The starting design is a 91-residue minibinder that rests helices 1, 2 and 4 against a largely helical surface of its target, a CtsR family transcriptional regulator from Clostridia. All structures and outcomes described here are computed, not measured.

Target sequence: MNSLSWEIEQYIKGQMEQAHSDVLEIQRSMLSQLFNCVPSQINYVLSTRFTPAQGYLVESRRGGGGFVRIVCLTFDGDEDLKQVLTETIGEEISQNEAEGLLESLLSQGYLEDRESLILKTMLKDRVIGGDKKSRDTLRANLLKHALSAICQ

Starting design: SRKRFLELFDELNSMFDDQGVDFDDFVLLMLQLGGDVKESLREYLREESGQEEFPESLIDEMTRLFEEFMRLFHILYVEADEAADEDEDEQ

This is the structural model for those sequences.
């Protein structure tokens, strides 16, 4: 008998594998309904089974829409790292999502400790300022340019 | 604190494994049903391990760590989302 956490994890990984995609967007409510569980149980599984150290970035969509975006950063050698990072970051990125991405890149050897520290510090909400949309838009742009320079 | 959250996750998994029970299942149960942590922990351990008695110090330590784990979970994955939504609405 497989645990609920294992079943949710395997479903998500299976969806990404079948679609040959490093990105899955899905509503938490859909997962809750499919597995007959509460949304906080979905959040728990995502927070513990899809971590940056395991090569995953998980983000909630803004505005409380209940969507999650799960990104696998495991490069199979066919994709340009710069292109994957640009698609992963997108137009907006939150502080938590940026820190998760930086942690993943650090653990995979694409960043040095000093580079990660500088970027984490400079990209904090309190440093960037402004309203949430402006912060996340600027953060995404700064992060894409910084990573393009570092990973070149 | 994401690092501390995951450190607690690993530590609690180890402590539950030592008792022959699954920490992951206990978290899922508590998120669904709620209730008093200490009493729920005693019941879970008794039912899943088959043992009737556990050292009070073990129960106290597991309870303390689990409460910190759940506090961090709430802060990192519930309150952060709520605060972000409120910031958007306060314009």

The interface centres on target Tyr44, which is surrounded by binder Phe9 from helix 1, Asp24, Val27, Leu28 and Leu31 from helix 2, and Phe69 and Phe73 from helix 4. Each trial alters the best binder so far, called the reference, and is compared with it.

The first trial combines D24N, L28I and F69L, and ranks far worse, with no reliable placement on the target. Asparagine lacks the charge that pairs binder Asp24 with target Arg49, while the other substitutions reshape side chains lying against target Tyr44. Any of them could be responsible.

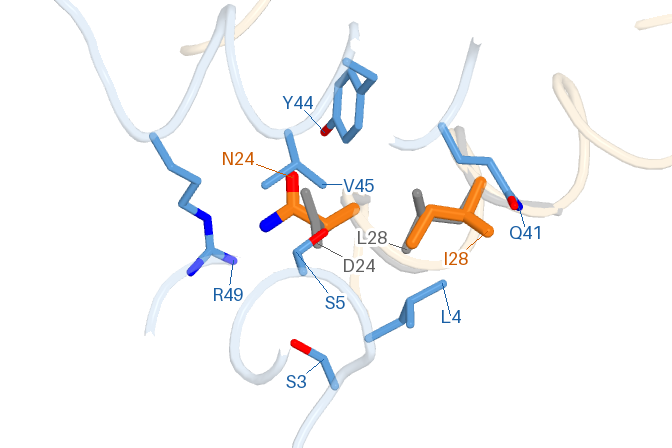
L28I and D24N are overlaid on the earlier pose near target Gln41, Tyr44 and Arg49, with old side chains gray, new ones orange and target residues blue. Dashes in these pictures mark polar contacts in a single prediction; the text follows the consensus of the predictions, so the two can differ.

With F5Y, L28M and F73H, predicted affinity is higher, and this design becomes the reference. The pose shifts, but each position keeps its packing partners. Binder Tyr5, on helix 1, gains a hydrogen bond to target Ser47, and binder His73 gains one to target Ser40. Polar rings plausibly suit these serines, although the flexible methionine may also contribute.

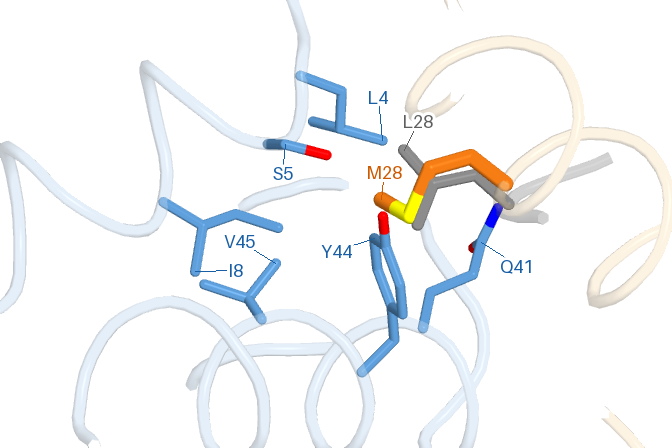
L28M is shown beside target Leu4, Gln41 and Tyr44.

D24E with H73F ranks far worse. The binder adopts a different pose, in which its residue 24 exchanges target Tyr44 and Arg49 for Asn43. The restored phenylalanine still packs but cannot hydrogen-bond to target Ser40, so two polar anchors disappear together.

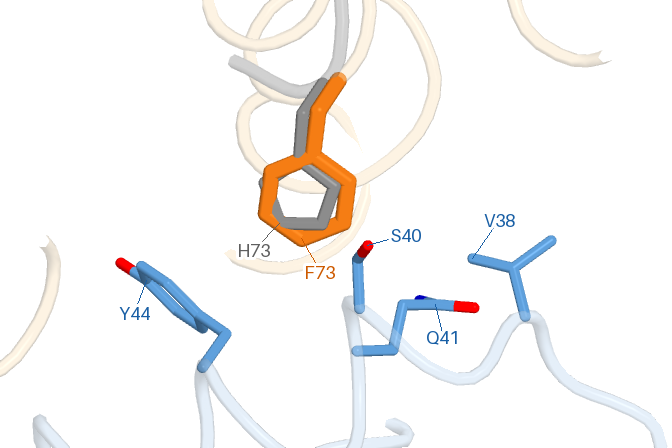
H73F is shown near target Ser40, Gln41 and Tyr44, with the old binder overlaid on the new pose.

L31R, D81Q and E88D are strongly disfavored by the calculation, which finds no dependable pose. Binder Asp81 and Glu88, on helix 4, have little or no target contact in the reference. The likelier cause is the long, charged arginine, placed where leucine fits against target Ser40, Gln41 and Tyr44.

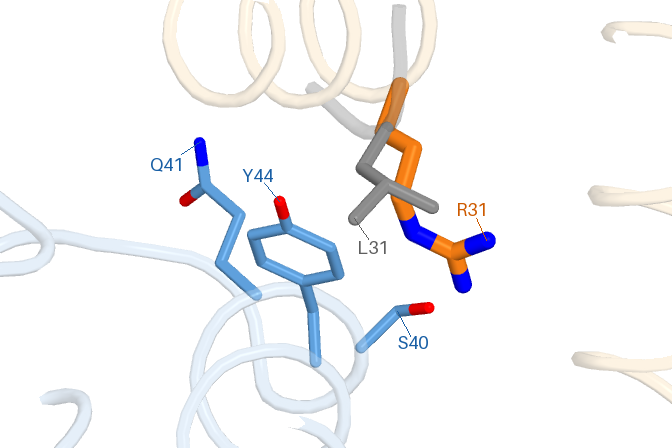
L31R is overlaid on the earlier pose near target Ser40, Gln41 and Tyr44.

For R2I, M28E and F69I, predicted affinity is far lower and the docking uncertain. Binder Arg2, on helix 1, has no lasting contact, but binder Met28 and Phe69 both lie against target Tyr44. Adding a charge and removing a ring may spoil that nonpolar packing.

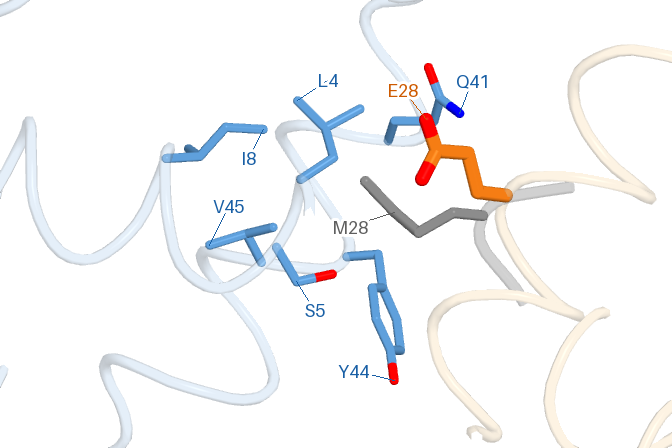
M28E is overlaid on the earlier pose near target Leu4, Gln41 and Tyr44.

The combination of R2I, F23L and L31K ranks far worse and yields no convincing complex. Binder Phe23, on helix 2, only grazes target Tyr44. Suspicion again falls on a positive charge replacing binder Leu31, though that change is not isolated.

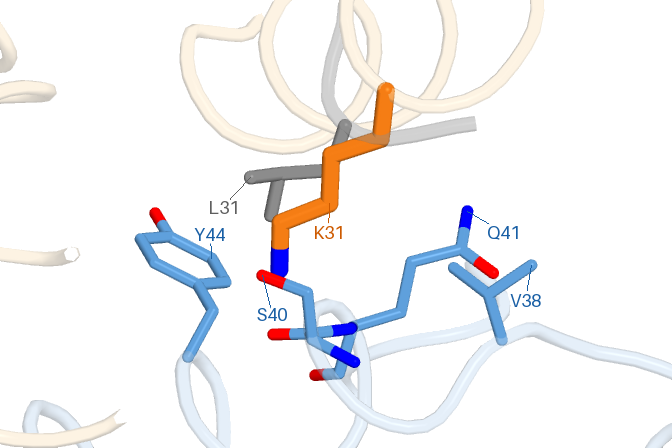
L31K is overlaid on the earlier pose near target Ser40, Gln41 and Tyr44.

L6K with F23K is predicted to be harmful. Binder residue 6, on helix 1, trades packing against target Thr51 for a salt bridge to target Glu97, and binder Lys23 hydrogen-bonds to target Tyr44. Binder Asp24 also loses contact with target Ser5. The new polar contacts apparently do not repay the lost packing.

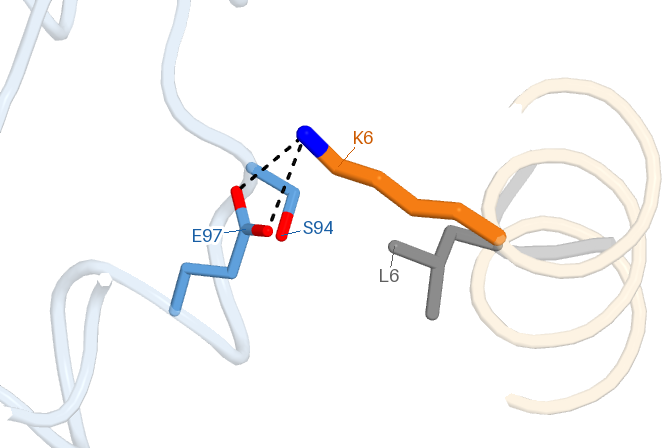
L6K is shown in the new pose near target Ser94 and Glu97.

Y77Q and D81S together rank far worse, leaving the binder without a settled position. In the reference, binder Tyr77 on helix 4 lies against target Asn43 and Ser47, whereas binder Asp81 merely brushes the target. Loss of the tyrosine's contacts is thus the more plausible explanation.

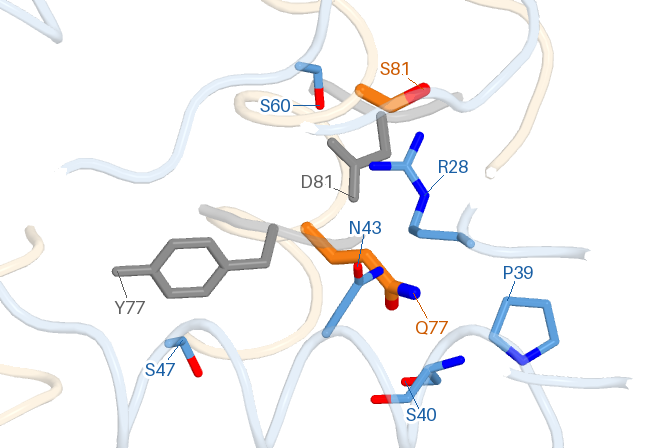
Y77Q and D81S are overlaid on the earlier pose near target Arg28, Asn43, Ser47 and Ser60.

Y77W with D85S gives far lower predicted affinity and no trustworthy pose. Binder Asp85, on helix 4, makes no regular contact, which suggests that the bulkier tryptophan fits poorly beside target Asn43 and Ser47.

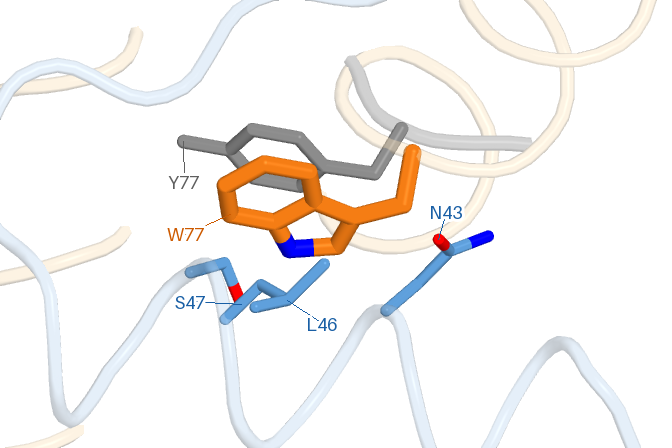
Y77W is overlaid on the earlier pose near target Asn43, Leu46 and Ser47.

D24Y, Y77V and D81Y are heavily disfavored, and the model cannot place the binder securely. Tyrosine cannot keep the salt bridge from binder position 24 to target Arg49, and valine may be too short to reach target Asn43. Their effects cannot be separated from that of D81Y.

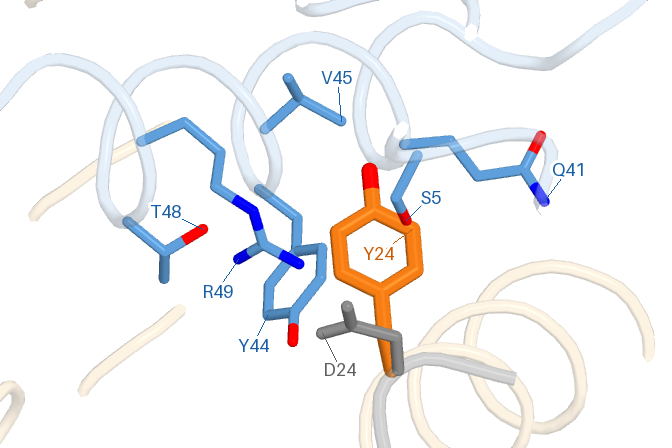
D24Y is overlaid on the earlier pose near target Ser5, Tyr44 and Arg49.

R2Q with Y77E is favored by the calculation, and both substitutions pass into the new reference. Binder Glu77 packs against and hydrogen-bonds to target Ser40 and Asn43, although binder Tyr5 loses its hydrogen bond to target Ser47. Since binder Gln2 only skims target Pro52, the glutamate probably matters more. A carboxylate suits these hydroxyl and amide donors, and a ring is evidently dispensable here. The contacts do not explain why the earlier variant with the similar glutamine fares so differently.

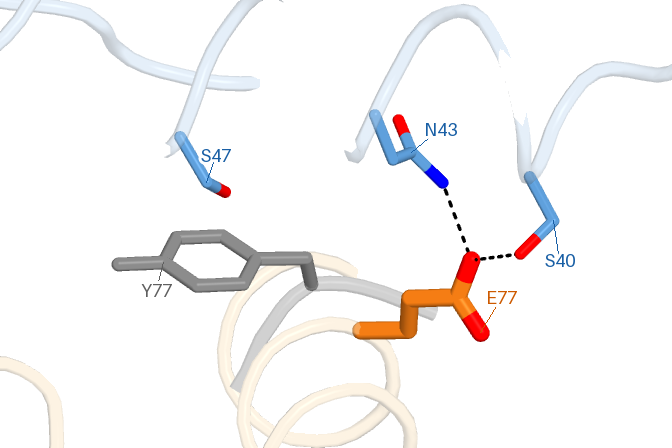
Y77E is shown beside target Ser40, Asn43 and Ser47.

Q2M, F23Y and E88L leave predicted affinity about the same and are not retained. Binder Met2 gains packing against target Ser47, binder residue 23 remains marginal, and binder residue 88 loses a faint contact with target Gly63. These peripheral positions seem to tolerate such changes.

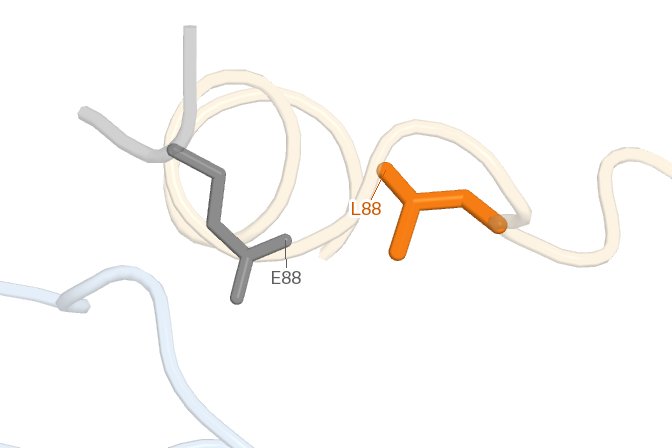
E88L is shown in the new pose, with no target residue close enough to draw.

The trial of L31F, D85E and D87H ranks worse. Binder Phe31 keeps the leucine's partners, and binder residue 85 stays out of contact. However, binder His87 lacks the aspartate's salt bridge to target Lys132, and binder His73 loses its hydrogen bond to target Ser40, perhaps disturbed by the new phenyl ring. Either loss could account for the result.

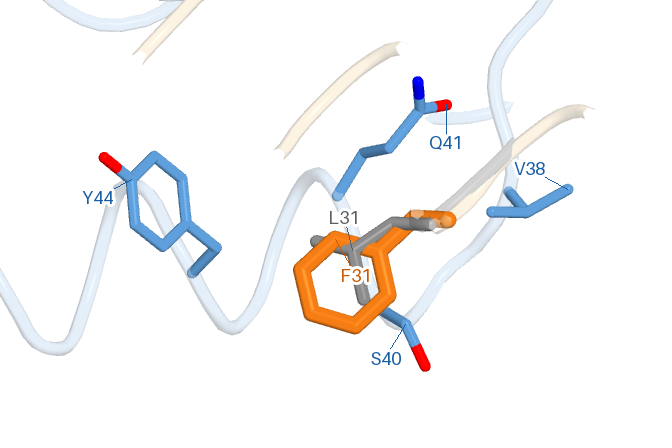
L31F is shown in the new pose near target Ser40, Gln41 and Tyr44.

L6I with F69G is predicted to be very harmful, and no clear binding mode emerges. Isoleucine alters the branching against target Thr51. Glycine is probably the greater disturbance, since it removes a ring from beside target Tyr44 and tends to destabilize helices.

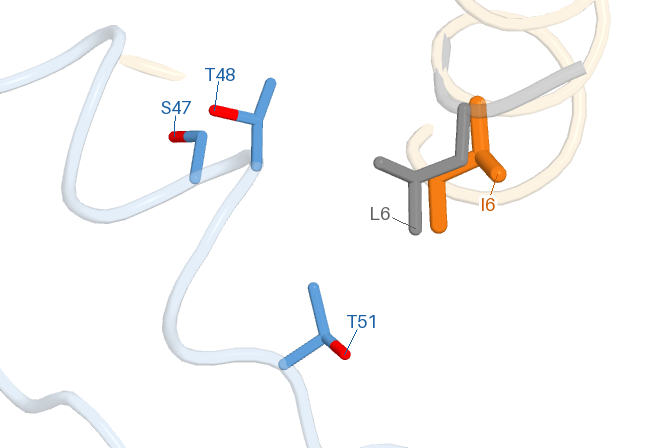
L6I is overlaid on the earlier pose near target Ser47, Thr48 and Thr51.

F9N, L33S and A84E are predicted to be harmless but bring no gain, so the reference stands. Binder Asn9 replaces packing against target Tyr44 with a hydrogen bond and still touches target Thr48. Binder Glu84, on helix 4, gains a salt bridge to target Arg28, while binder residue 33, on helix 2, stays off the interface. Gains and losses may cancel.

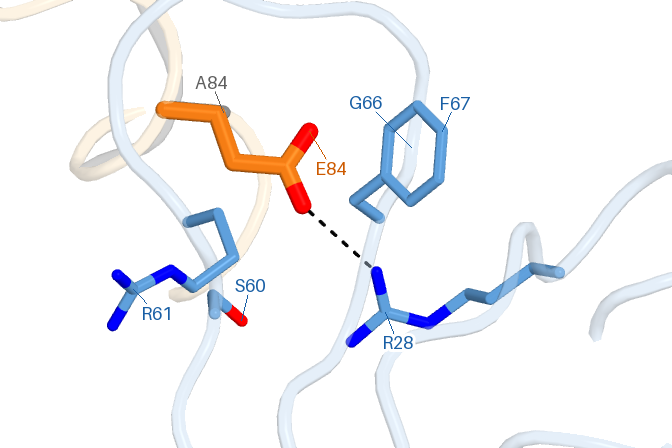
A84E is shown in the new pose near target Arg28, Ser60 and Arg61.

With F9A, D24E and M28L, the design ranks far worse. In a shifted pose, binder Glu24 keeps its links to target Tyr44 and Arg49 but not to Ser5. Binder Ala9 loses target Tyr44 and Thr48, and binder Leu28 retains only target Gln41, whereas methionine also reaches target Leu4, Ser5 and Tyr44. Thinner packing around that tyrosine is a likely cause.

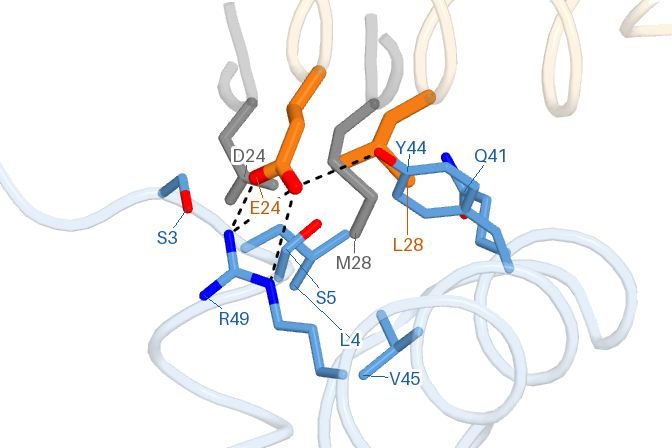
M28L and D24E are shown beside target Ser5, Gln41, Tyr44 and Arg49.

Y5T, L31T and D87R lower predicted affinity sharply, and the pose becomes unreliable. The small threonines probably cover less of target Ser47, Thr48 and Tyr44 than the residues they replace. Arginine also puts a like charge where aspartate pairs with target Lys132.

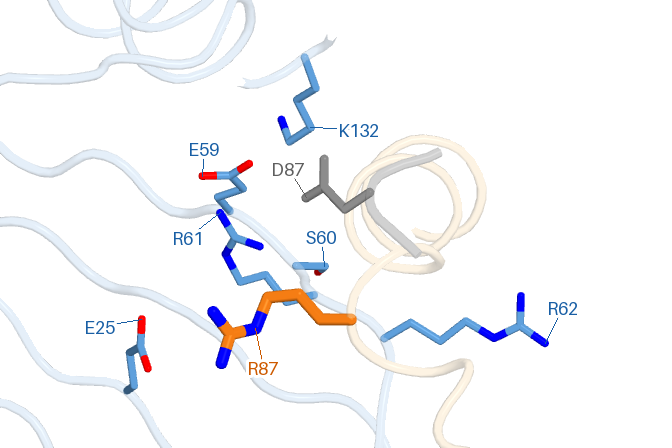
D87R is overlaid on the earlier pose near target Arg61, Arg62 and Lys132.

D24L, M28S and L31T are strongly disfavored, with no credible docking. Together they remove the charge facing target Arg49 and put small polar groups in place of nonpolar ones beside target Tyr44, presumably undoing the fit of binder helix 2.

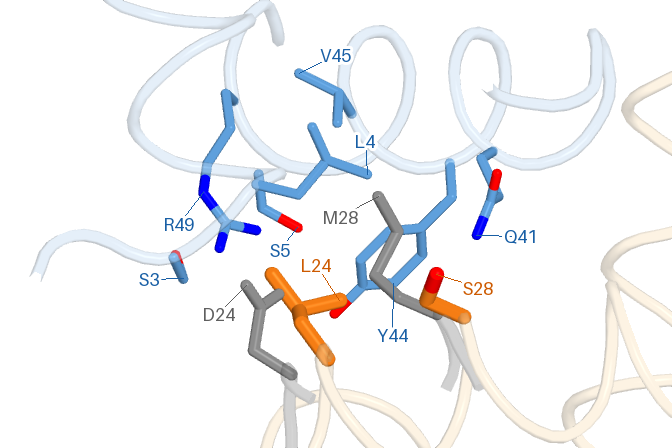
D24L and M28S are overlaid on the earlier pose near target Leu4, Tyr44 and Arg49.

The best design overall comes from the eleventh trial and carries R2Q, F5Y, L28M, F73H and Y77E. It ranks far better than the starting design, and its interface is predicted with confidence.

Final design: SQKRYLELFDELNSMFDDQGVDFDDFVMLMLQLGGDVKESLREYLREESGQEEFPESLIDEMTRLFEEFMRLHHILEVEADEAADEDEDEQ

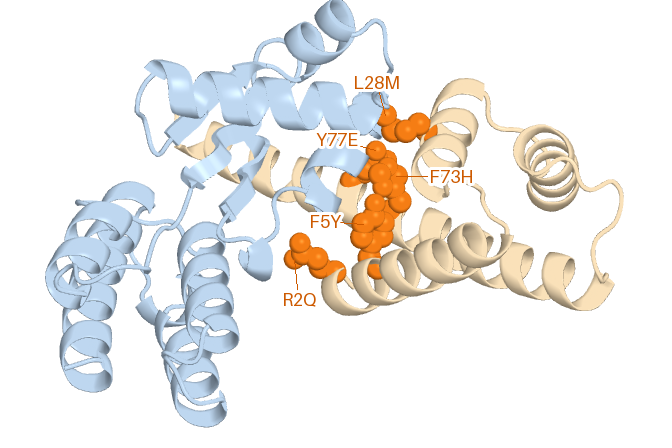
The final complex shows the target in pale blue and the binder in pale orange, with side chains that differ from the start as orange spheres.

The predictions favor a binder that encloses target Tyr44 in nonpolar side chains and bonds to the polar residues around it. In the binder, Val27, Met28, Leu31 and Phe69 supply the enclosure, together with position 9, where phenylalanine packs and a hydrogen-bonding asparagine appears tolerable. The short, acidic binder Asp24 serves target Ser5, Tyr44 and Arg49, while binder His73 and Glu77 offer hydrogen-bonding groups to target Ser40 and Asn43. At the edges, binder Tyr5 and Leu6 cover target Ser47, Thr48 and Thr51, and binder Asp87 pairs with target Lys132.

The calculation disfavors designs that replace binder Asp24 or Asp87, put charged or small polar residues at binder positions 28 or 31, or shrink binder Phe69. The same holds for those with phenylalanine at binder position 31, or glutamine, valine or tryptophan at 77, and an added peripheral salt bridge does not guarantee a better rank. Because every trial combines substitutions, these preferences for individual positions remain inferences.